# Fitting an antibody to an arginine-rich face of a bacterial RNase A domain

An arginine offers a binder both a positive charge to pair with and a long flank to pack against. The site considered here, on a CdiA-CT RNase A domain-containing protein from Microcoleaceae, mixes several arginines with hydrophobic side chains and exposed backbone. The problem is to decide where an antibody should be polar and where nonpolar, since burying a polar group costs its bonds to water. Every structure and outcome below is computed, and none rests on measurement.

Target sequence: MTDFTNITPGGGLTAHESAGGHTLARHVDLTETELANRLATQITLPRASSFLNREIAEQAISDAINANQTQITNWLSGNSSRLQINHTATNPIGVTLTRGAPSTVPDHNLQILFRRDSTLRLGYYILTAYPEP

Starting antibody Fv: VH: DVQLQESGPSLVKPSQTLSLTCSVTGDSIADQDWSWIRKFPGNRLEYMGFVDEYDLGYYNPSLKSRISITRDTSKNQYYLDLNSVTTEDTATYYCANLDKGYWGQGTLVTVSA VL: DIVLTQSPATLSVTPGNSVSLSCRASQSVNNNLHWYQQKSHESPRLLIKYASKSLSGIPSRFSGSGSGTDFTLSINSVETEDFGMYFCQQFLTESLTFGGGTKLEIK

Modelled complex:
């Protein structure tokens, strides 16, 4: 068994961001005002969300990757350029502001979008990850 | 000034794939959402979908089995592919950035045997 | 899908008079509605954001009102350059939709 998805607090998401990811910049430690501003500037975006902080984001993403190892391994043996997985956490991991709603709601679910990159040791990087209700 | 320009065939036969290009000048496409909209005879507008900054496509459910919207940031272009067209796909096709209010001039595509 | 119903389909007006164009949504979209103008041989032009917000470069005679399901675009003292099609567009969800349009024409 191979755990090729070790994302630990303080380290893992930075490496993926350097490879081209946007999780830290767009989905970690954002205020409700910052989420509302994102909705105000992107009318195609029905929701804006943020993990509560970086430590929670990295732990939740690591848990999601470990829970979906078979799907990721099967994807890596194929040709598709991207993979999307989801996962449900036991405790709240973030908040979501939905367009038209007065305030955020807590999130227990997350999505991870992977991008294939054969130049990397993992064969991929995390393009984005975000919580959702 | 930002300009969007649609290009592609003006006539497509039924059952073929309609392929259009939007060339964007004056702004980078890399960090924004880029849409396709079409206007049918009779002035009805239909939102077809968009591609986001992550290269994910979001499509009108009525089209989602036939449509693909993709981009090439190195060329500053994005694309529409609509498969298995019929005469009902005859329309003027616009590329647009709805957040910024940018629209192309539109290109008429006729689907005819 | 959220259906937007615009009325009237055609509105004939003498320049100098004021008009109101209606857009009704099949369910509440709160203020997530834009208004567009499309003149002959031109691309659509954004007039009003978020039901009522003004835009730089749009004449002040254009204003929007309403929220929820009922929206109005008002044009005070119509000018000859204002004739054309007007569309409302909702963006509450990623399934964006447009209204059927109102044609504003010279009486």
């Amino acid at each position: 068994m191979t755990d090729f998805t070790n994302i630990t607090p303080g380290g893992g998401l930075t490496a993926h961001e350097s490879a081209g990811g946007h999780t830290l910049a767009r989905h970690v430690d954002l205020t409700e005002t910052e989420l509302a501003n994102r909705l105000a500037t992107q009318i195609t975006l029905p929701r804006a969300s943020s993990f509560l902080n970086r430590e929670i984001a990295e732990q939740a993403i690591s848990d999601a990757i470990n829970a979906n190892q078979t799907q990721i391994t099967n994807w890596l043996s194929g040709n598709s350029s991207r993979l999307q997985i989801n996962h449900t956490a036991t405790n709240p991991i973030g908040v979501t502001l939905t367009r038209g709603a007065p305030s955020t709601v807590p999130d227990h679910n997350l999505q991870i979008l992977f991008r294939r990159d054969s130049t990397l040791r993992l064969g991929y990087y995390i393009l984005t990850a975000y919580p959702e209700p | 000034d930002v300009q969007l320009q649609e290009s592609g065939p003006s006539l497509v036969k039924p059952s073929q794939t309609l392929s259009l290009t939007c060339s964007v000048t004056g702004d980078s496409i890399a960090d924004q959402d880029w849409s396709w909209i079409r206007k049918f005879p009779g002035n009805r507008l239909e939102y077809m979908g968009f591609v986001d900054e992550y290269d994910l496509g979001y499509y009108n459910p009525s089209l989602k089995s036939r449509i693909s919207i993709t981009r090439d940031t190195s060329k500053n272009q994005y694309y529409l592919d609509l498969n298995s067209v019929t005469t009902e796909d005859t329309a003027t096709y616009y590329c647009a950035n709805l957040d910024k209010g940018y629209w192309g001039q539109g290109t008429l595509v006729t689907v005819s045997a | 899908d959220i259906v937007l119903t615009q009325s009237p389909a055609t509105l004939s007006v003498t320049p100098g008079n004021s008009v109101s164009l209606s857009c009704r949504a099949s369910q509440s979209v709160n203020n997530n509605l834009h208004w567009y103008q499309q003149k002959s041989h031109e691309s659509p032009r954004l007039l009003i954001k978020y039901a009522s917000k003004s835009l730089s470069g749009i004449p002040s005679r254009f204003s929007g009102s309403g929220s929820g399901t009922d929206f109005t675009l008002s044009i005070n003292s119509v000018e000859t350059e204002d004739f054309g099609m007007y569309f409302c567009q909702q963006f509450l969800t990623e399934s964006l939709t447009f209204g059927g349009g109102t044609k504003l024409e010279i009486k």

Residues are numbered sequentially along each chain, not by an antibody scheme. Each step is compared with the parent sequence, the best design up to that point.

## 1. Light-chain positions 32, 89 and 94

The mutant with light-chain asparagine 32 to glutamate, glutamine 89 to valine and glutamate 94 to aspartate should bind less avidly than the parent sequence. In the parent, Asn32 lies against target Arg99, Gln89 grazes target Ile43, and Glu94 rests on target Pro46. The mutant cannot be placed reliably, so the loss has no structural explanation. It is set aside.

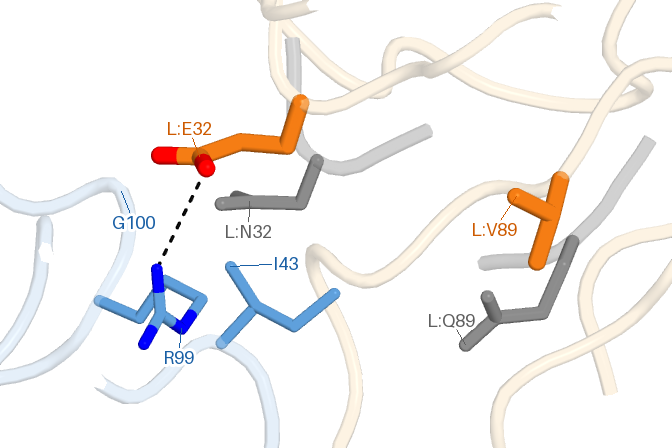
Light-chain asparagine 32 to glutamate and glutamine 89 to valine, with old side chains gray, new ones orange, and target Ile43, Arg99 and Gly100 blue. Throughout, dashed lines are the polar contacts of just the one model drawn; the text goes by what most predictions agree on, which may be fewer bonds.

## 2. Light-chain position 50

Light-chain tyrosine 50 to phenylalanine is predicted to make a much stronger binder. The ring still packs on target Ala40 but gives up a hydrogen bond to its backbone. Elsewhere, light-chain Asn32 gains a hydrogen bond to target Arg99, and heavy-chain Glu53 loses its salt bridge to target Arg38. The hydroxyl may cost more to desolvate than its bond repays, though the contacts hardly explain so large a gain. Phe50 is carried forward.

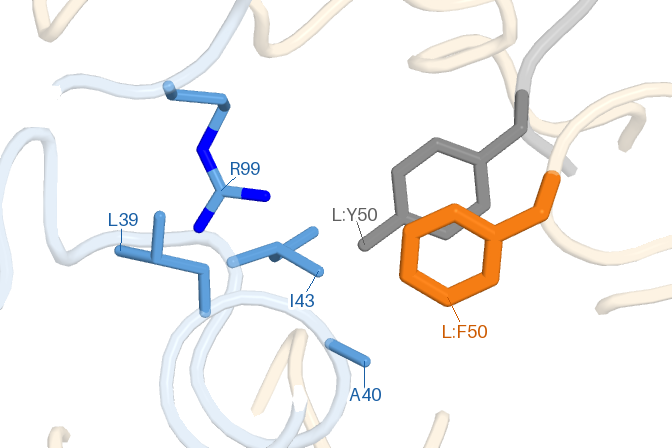
Light-chain tyrosine 50 to phenylalanine, with target Leu39, Ala40, Ile43 and Arg99.

## 3. Heavy-chain positions 35, 54 and 99

Heavy-chain serine 35 to glycine, tyrosine 54 to alanine and aspartate 99 to tyrosine leave the antibody a far weaker predicted binder. Ser35 only brushes target Thr44, but Tyr54 covers target His22, Leu113, Leu127 and Thr128, and Asp99 hydrogen-bonds to the backbone of target Ile43. No dependable model of the new complex emerges. Stripping one contact while crowding another could be responsible, and the parent stands.

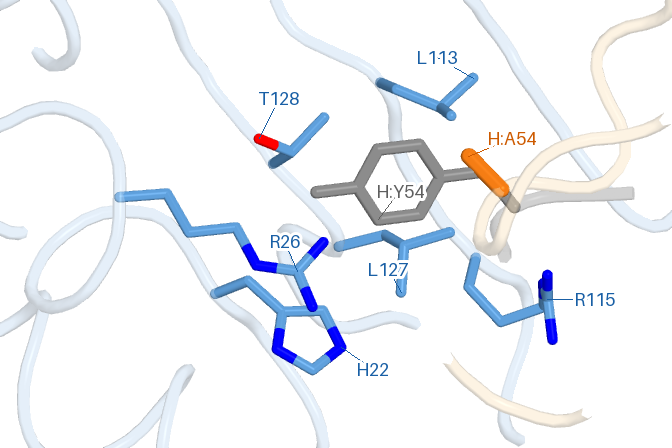
Heavy-chain tyrosine 54 to alanine, laid onto the parent's pose, with target His22, Arg26, Leu113, Leu127 and Thr128.

## 4. Heavy-chain positions 33 and 54

The mutant with heavy-chain aspartate 33 to asparagine and tyrosine 54 to aspartate should bind more avidly than the parent sequence. Asn33 loses the aspartate's hydrogen bonds to target Gln42 and Thr44. Asp54 surrenders much of the ring's packing but keeps target Leu127 and hydrogen-bonds to target His22, while the salt bridge from heavy-chain Glu53 to target Arg38 returns. A compact acid plausibly suits surroundings that include target Arg26 and Arg115, although either mutation could supply the gain. Both are kept.

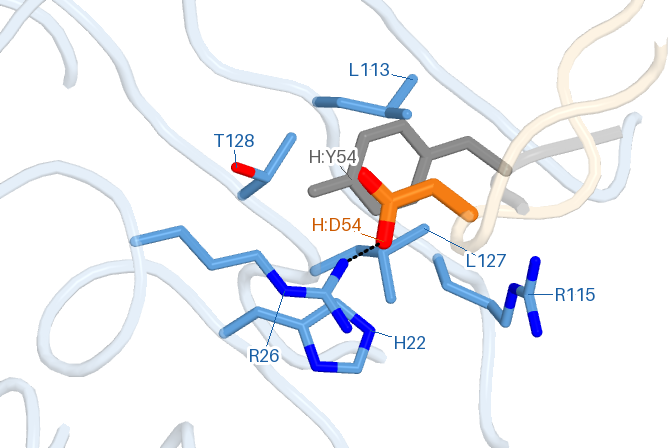
Heavy-chain tyrosine 54 to aspartate, with target His22, Arg26, Arg115 and Leu127.

## 5. Light-chain position 91

Set against the parent sequence, the light-chain phenylalanine 91 to tyrosine variant is expected to bind far more weakly. Phe91 packs on target Ile43 and Arg99 and makes a backbone hydrogen bond to the arginine. The variant's position on the target is uncertain, but one inference is that this snug spot has no room or partner for a hydroxyl. Phe91 stays.

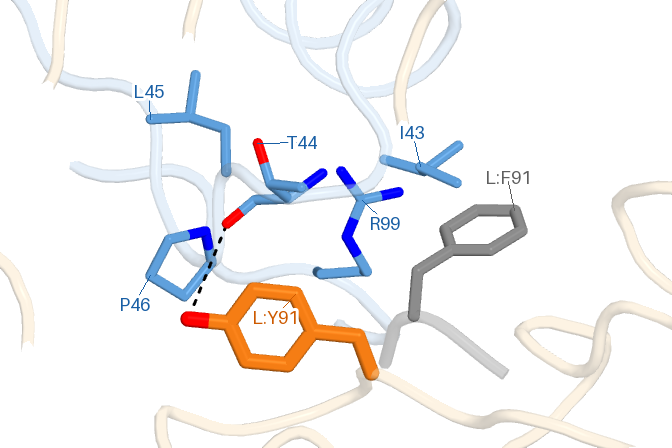
Light-chain phenylalanine 91 to tyrosine, with target Ile43, Thr44, Pro46 and Arg99.

## 6. Light-chain positions 94 and 96

Light-chain glutamate 94 to histidine and leucine 96 to methionine leave an about equally good binder in the model. His94 rests on target Pro46 as the glutamate does, and Met96 packs on target Thr44, which the leucine scarcely reaches. Heavy-chain Asp99 gains hydrogen bonds to Thr44 but leaves target Thr41. The added contacts bring no clear benefit, and the parent is retained.

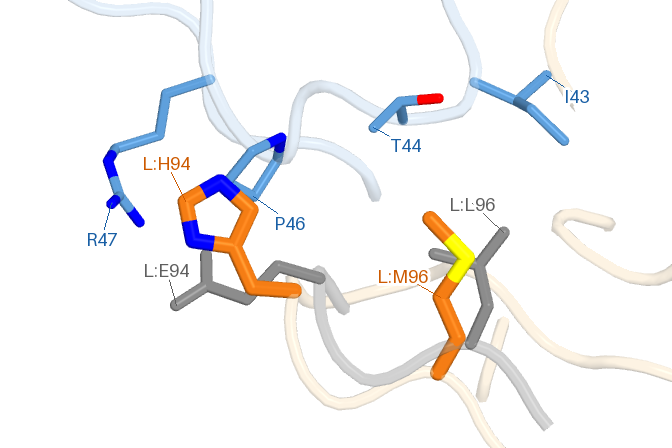
Light-chain glutamate 94 to histidine and leucine 96 to methionine, with target Thr44 and Pro46.

## 7. Heavy-chain positions 55 and 98, light-chain position 96

The mutant with heavy-chain aspartate 55 to leucine, heavy-chain leucine 98 to tryptophan and light-chain leucine 96 to arginine should bind far less avidly. Leu55 merely packs on target Arg82, forfeiting a backbone hydrogen bond to it and a salt bridge to target Arg115. Trp98 extends from target Ile43 to Thr44, and Arg96 bonds to the Thr44 backbone. Trading an acid for a base probably suits this cationic site poorly, but the tryptophan's bulk may also matter. None is kept.

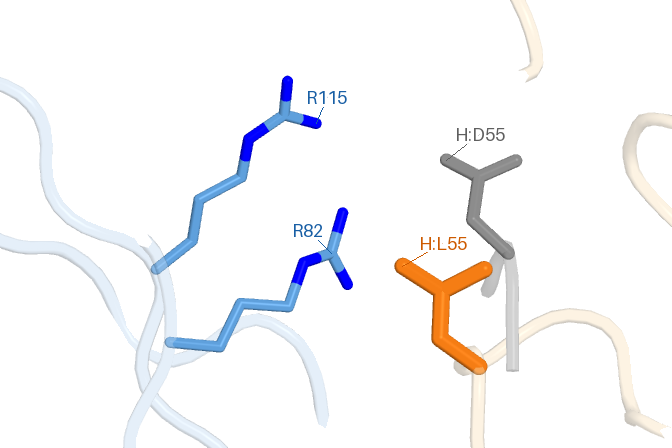
Heavy-chain aspartate 55 to leucine, with target Arg82 and Arg115.

## 8. Heavy-chain position 99

For the heavy-chain aspartate 99 to glutamine variant, predicted binding is much weaker than the parent's. Gln99 retains the hydrogen bond to the backbone of target Ile43 and adds one to that of Gln42. However, heavy-chain Asp54 and Asp55 lose their backbone bonds to target Arg82. The longer, neutral side chain may shift the whole antibody, which would also fit the result with tyrosine in step 3. Asp99 remains.

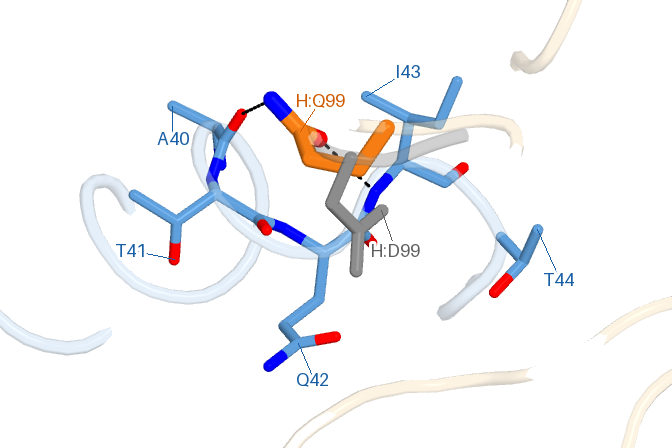
Heavy-chain aspartate 99 to glutamine, with target Thr41, Gln42, Ile43 and Thr44.

## 9. Heavy-chain positions 54 and 98

Heavy-chain aspartate 54 to glutamate and leucine 98 to valine give a weaker predicted binder. Glu54 reaches a salt bridge with target Arg26, but packs on target His22 instead of hydrogen-bonding to it. Val98, like the leucine, touches target Ile43. The aspartate's geometry or the leucine's extra reach may be worth more than the new ion pair. The parent is unchanged.

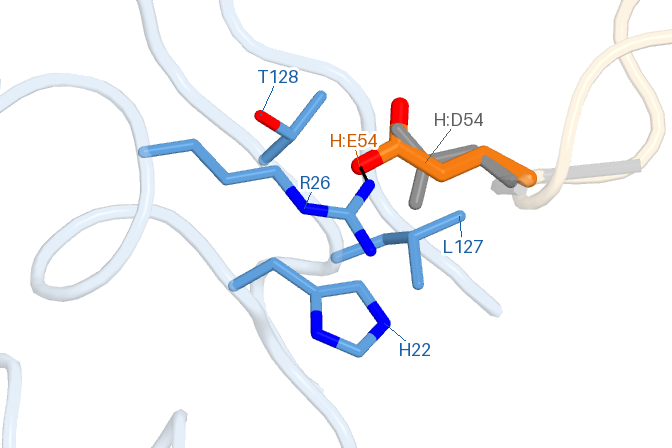
Heavy-chain aspartate 54 to glutamate, with target His22, Arg26, Leu127 and Thr128.

## 10. Light-chain positions 91 and 96

The mutant with light-chain phenylalanine 91 to glycine and leucine 96 to tyrosine should bind much less avidly. Gly91 all but loses touch with target Ile43 and Arg99, while Tyr96 packs on target Thr44 and bonds to its backbone. Taken with step 5, this suggests that position 91 needs a ring of just phenylalanine's size and polarity, though Tyr96 may share the blame. Both mutations are dropped.

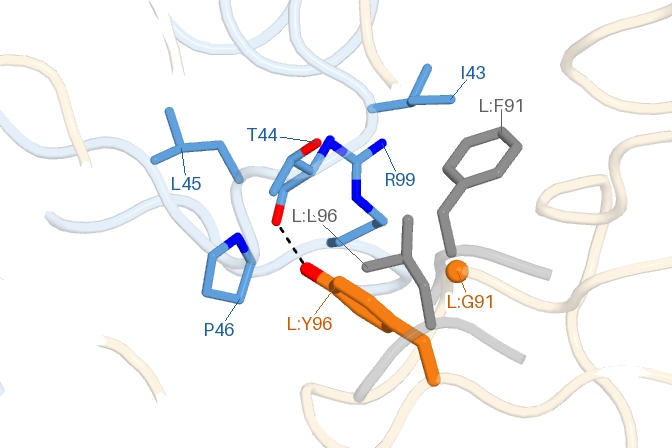
Light-chain phenylalanine 91 to glycine and leucine 96 to tyrosine, with target Ile43, Thr44 and Arg99.

## 11. Light-chain positions 30 and 32

The variant with light-chain asparagine 30 to tyrosine and asparagine 32 to tyrosine is computed to bind about as well as the parent sequence. Hydrogen bonds to target Arg99 and the backbone of target Gly100 give way to ring packing on the same residues. The exchange appears roughly even, and the asparagines stay.

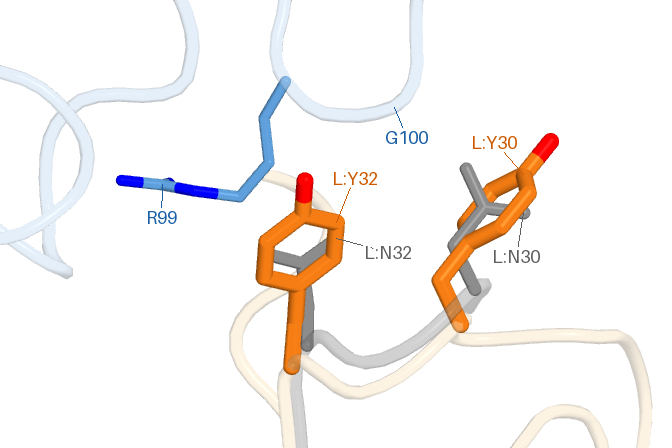
Light-chain asparagines 30 and 32 to tyrosine, with target Arg99 and Gly100.

## 12. Light-chain positions 94, 95 and 96

Light-chain glutamate 94 to histidine, serine 95 to proline and leucine 96 to methionine leave the antibody a stronger predicted binder. Met96 again packs on target Thr44, and His94, still on target Pro46, now hydrogen-bonds to the Thr44 backbone. Only the proline distinguishes this mutant from that of step 6, yet neither Ser95 nor Pro95 makes lasting contact with the target. Its restricted backbone probably holds the loop in a shape that lets its neighbors engage. All three are carried forward.

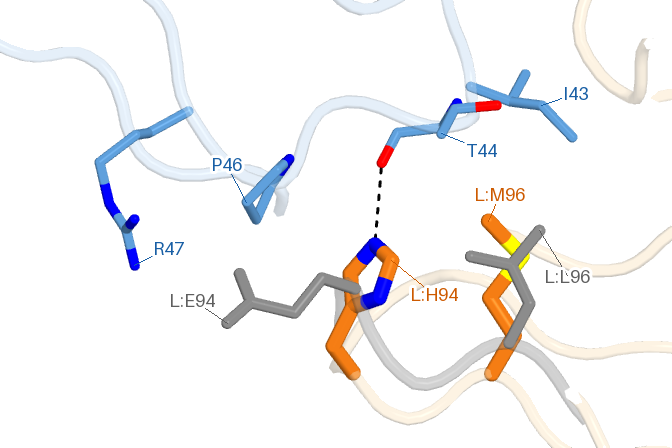
Light-chain glutamate 94 to histidine and leucine 96 to methionine, with target Ile43, Thr44, Pro46 and Arg47.

## 13. Heavy-chain position 35

The heavy-chain serine 35 to asparagine mutant should bind much as the parent sequence does. Either side chain only skims target Thr44, so exchanging one small polar group for another presumably matters little. Ser35 is retained.

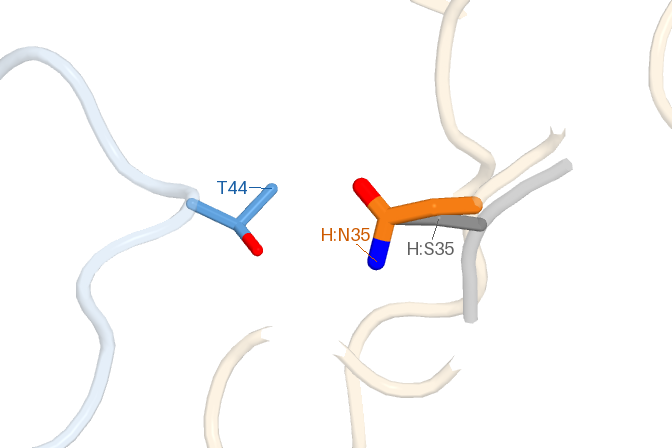
Heavy-chain serine 35 to asparagine, with target Thr44.

## 14. Heavy-chain positions 54 and 98, light-chain position 92

With heavy-chain aspartate 54 to serine, heavy-chain leucine 98 to glutamine and light-chain leucine 92 to tryptophan, the variant is expected to bind far more weakly. Ser54 keeps the hydrogen bond to target His22 but loses target Arg115, Leu127 and Thr128. Gln98 sets a polar amide against target Ile43, and Trp92 packs on target Gly100 instead of Arg99. Any of these could contribute, and the parent stands.

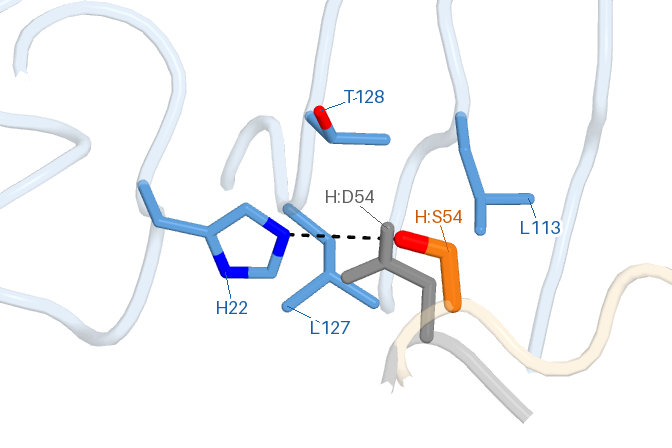
Heavy-chain aspartate 54 to serine, with target His22, Leu113, Leu127 and Thr128.

## What the target asks of a binder

The best design comes from step 12 and is predicted to bind far better than the start, with a confidently modelled interface. It carries heavy-chain Asn33 and Asp54 and light-chain Phe50, His94, Pro95 and Met96.

Final sequence: VH: DVQLQESGPSLVKPSQTLSLTCSVTGDSIADQNWSWIRKFPGNRLEYMGFVDEDDLGYYNPSLKSRISITRDTSKNQYYLDLNSVTTEDTATYYCANLDKGYWGQGTLVTVSA VL: DIVLTQSPATLSVTPGNSVSLSCRASQSVNNNLHWYQQKSHESPRLLIKFASKSLSGIPSRFSGSGSGTDFTLSINSVETEDFGMYFCQQFLTHPMTFGGGTKLEIK

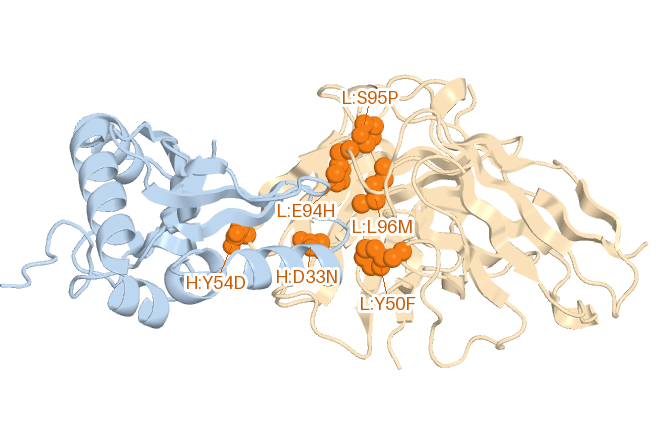
The final complex, with the target pale blue, the antibody pale orange, and side chains that differ from the start as orange spheres.

The predictions favor nonpolar packing around target Ile43, supplied by light-chain Phe50 and Phe91 and heavy-chain Leu98. They favor aspartate at heavy-chain position 99, against the backbone of target Ile43 and Thr44, and light-chain His94 and Met96 along that loop when Pro95 lies between them. Heavy-chain Asp31, Glu53 and Asp55 pair with target Arg26, Arg38 and Arg115, while the short Asp54 meets target His22. Light-chain positions 30 and 32 and heavy-chain position 35 allow some latitude.

The clearest things to avoid are a hydroxyl on the ring at light-chain position 50 or 91 and glutamine in place of heavy-chain Asp99. Replacing heavy-chain Asp54, Asp55 or Leu98 is also disfavored, though only on evidence from combined mutations. Throughout, an added hydrogen bond or salt bridge is no guarantee of tighter predicted binding.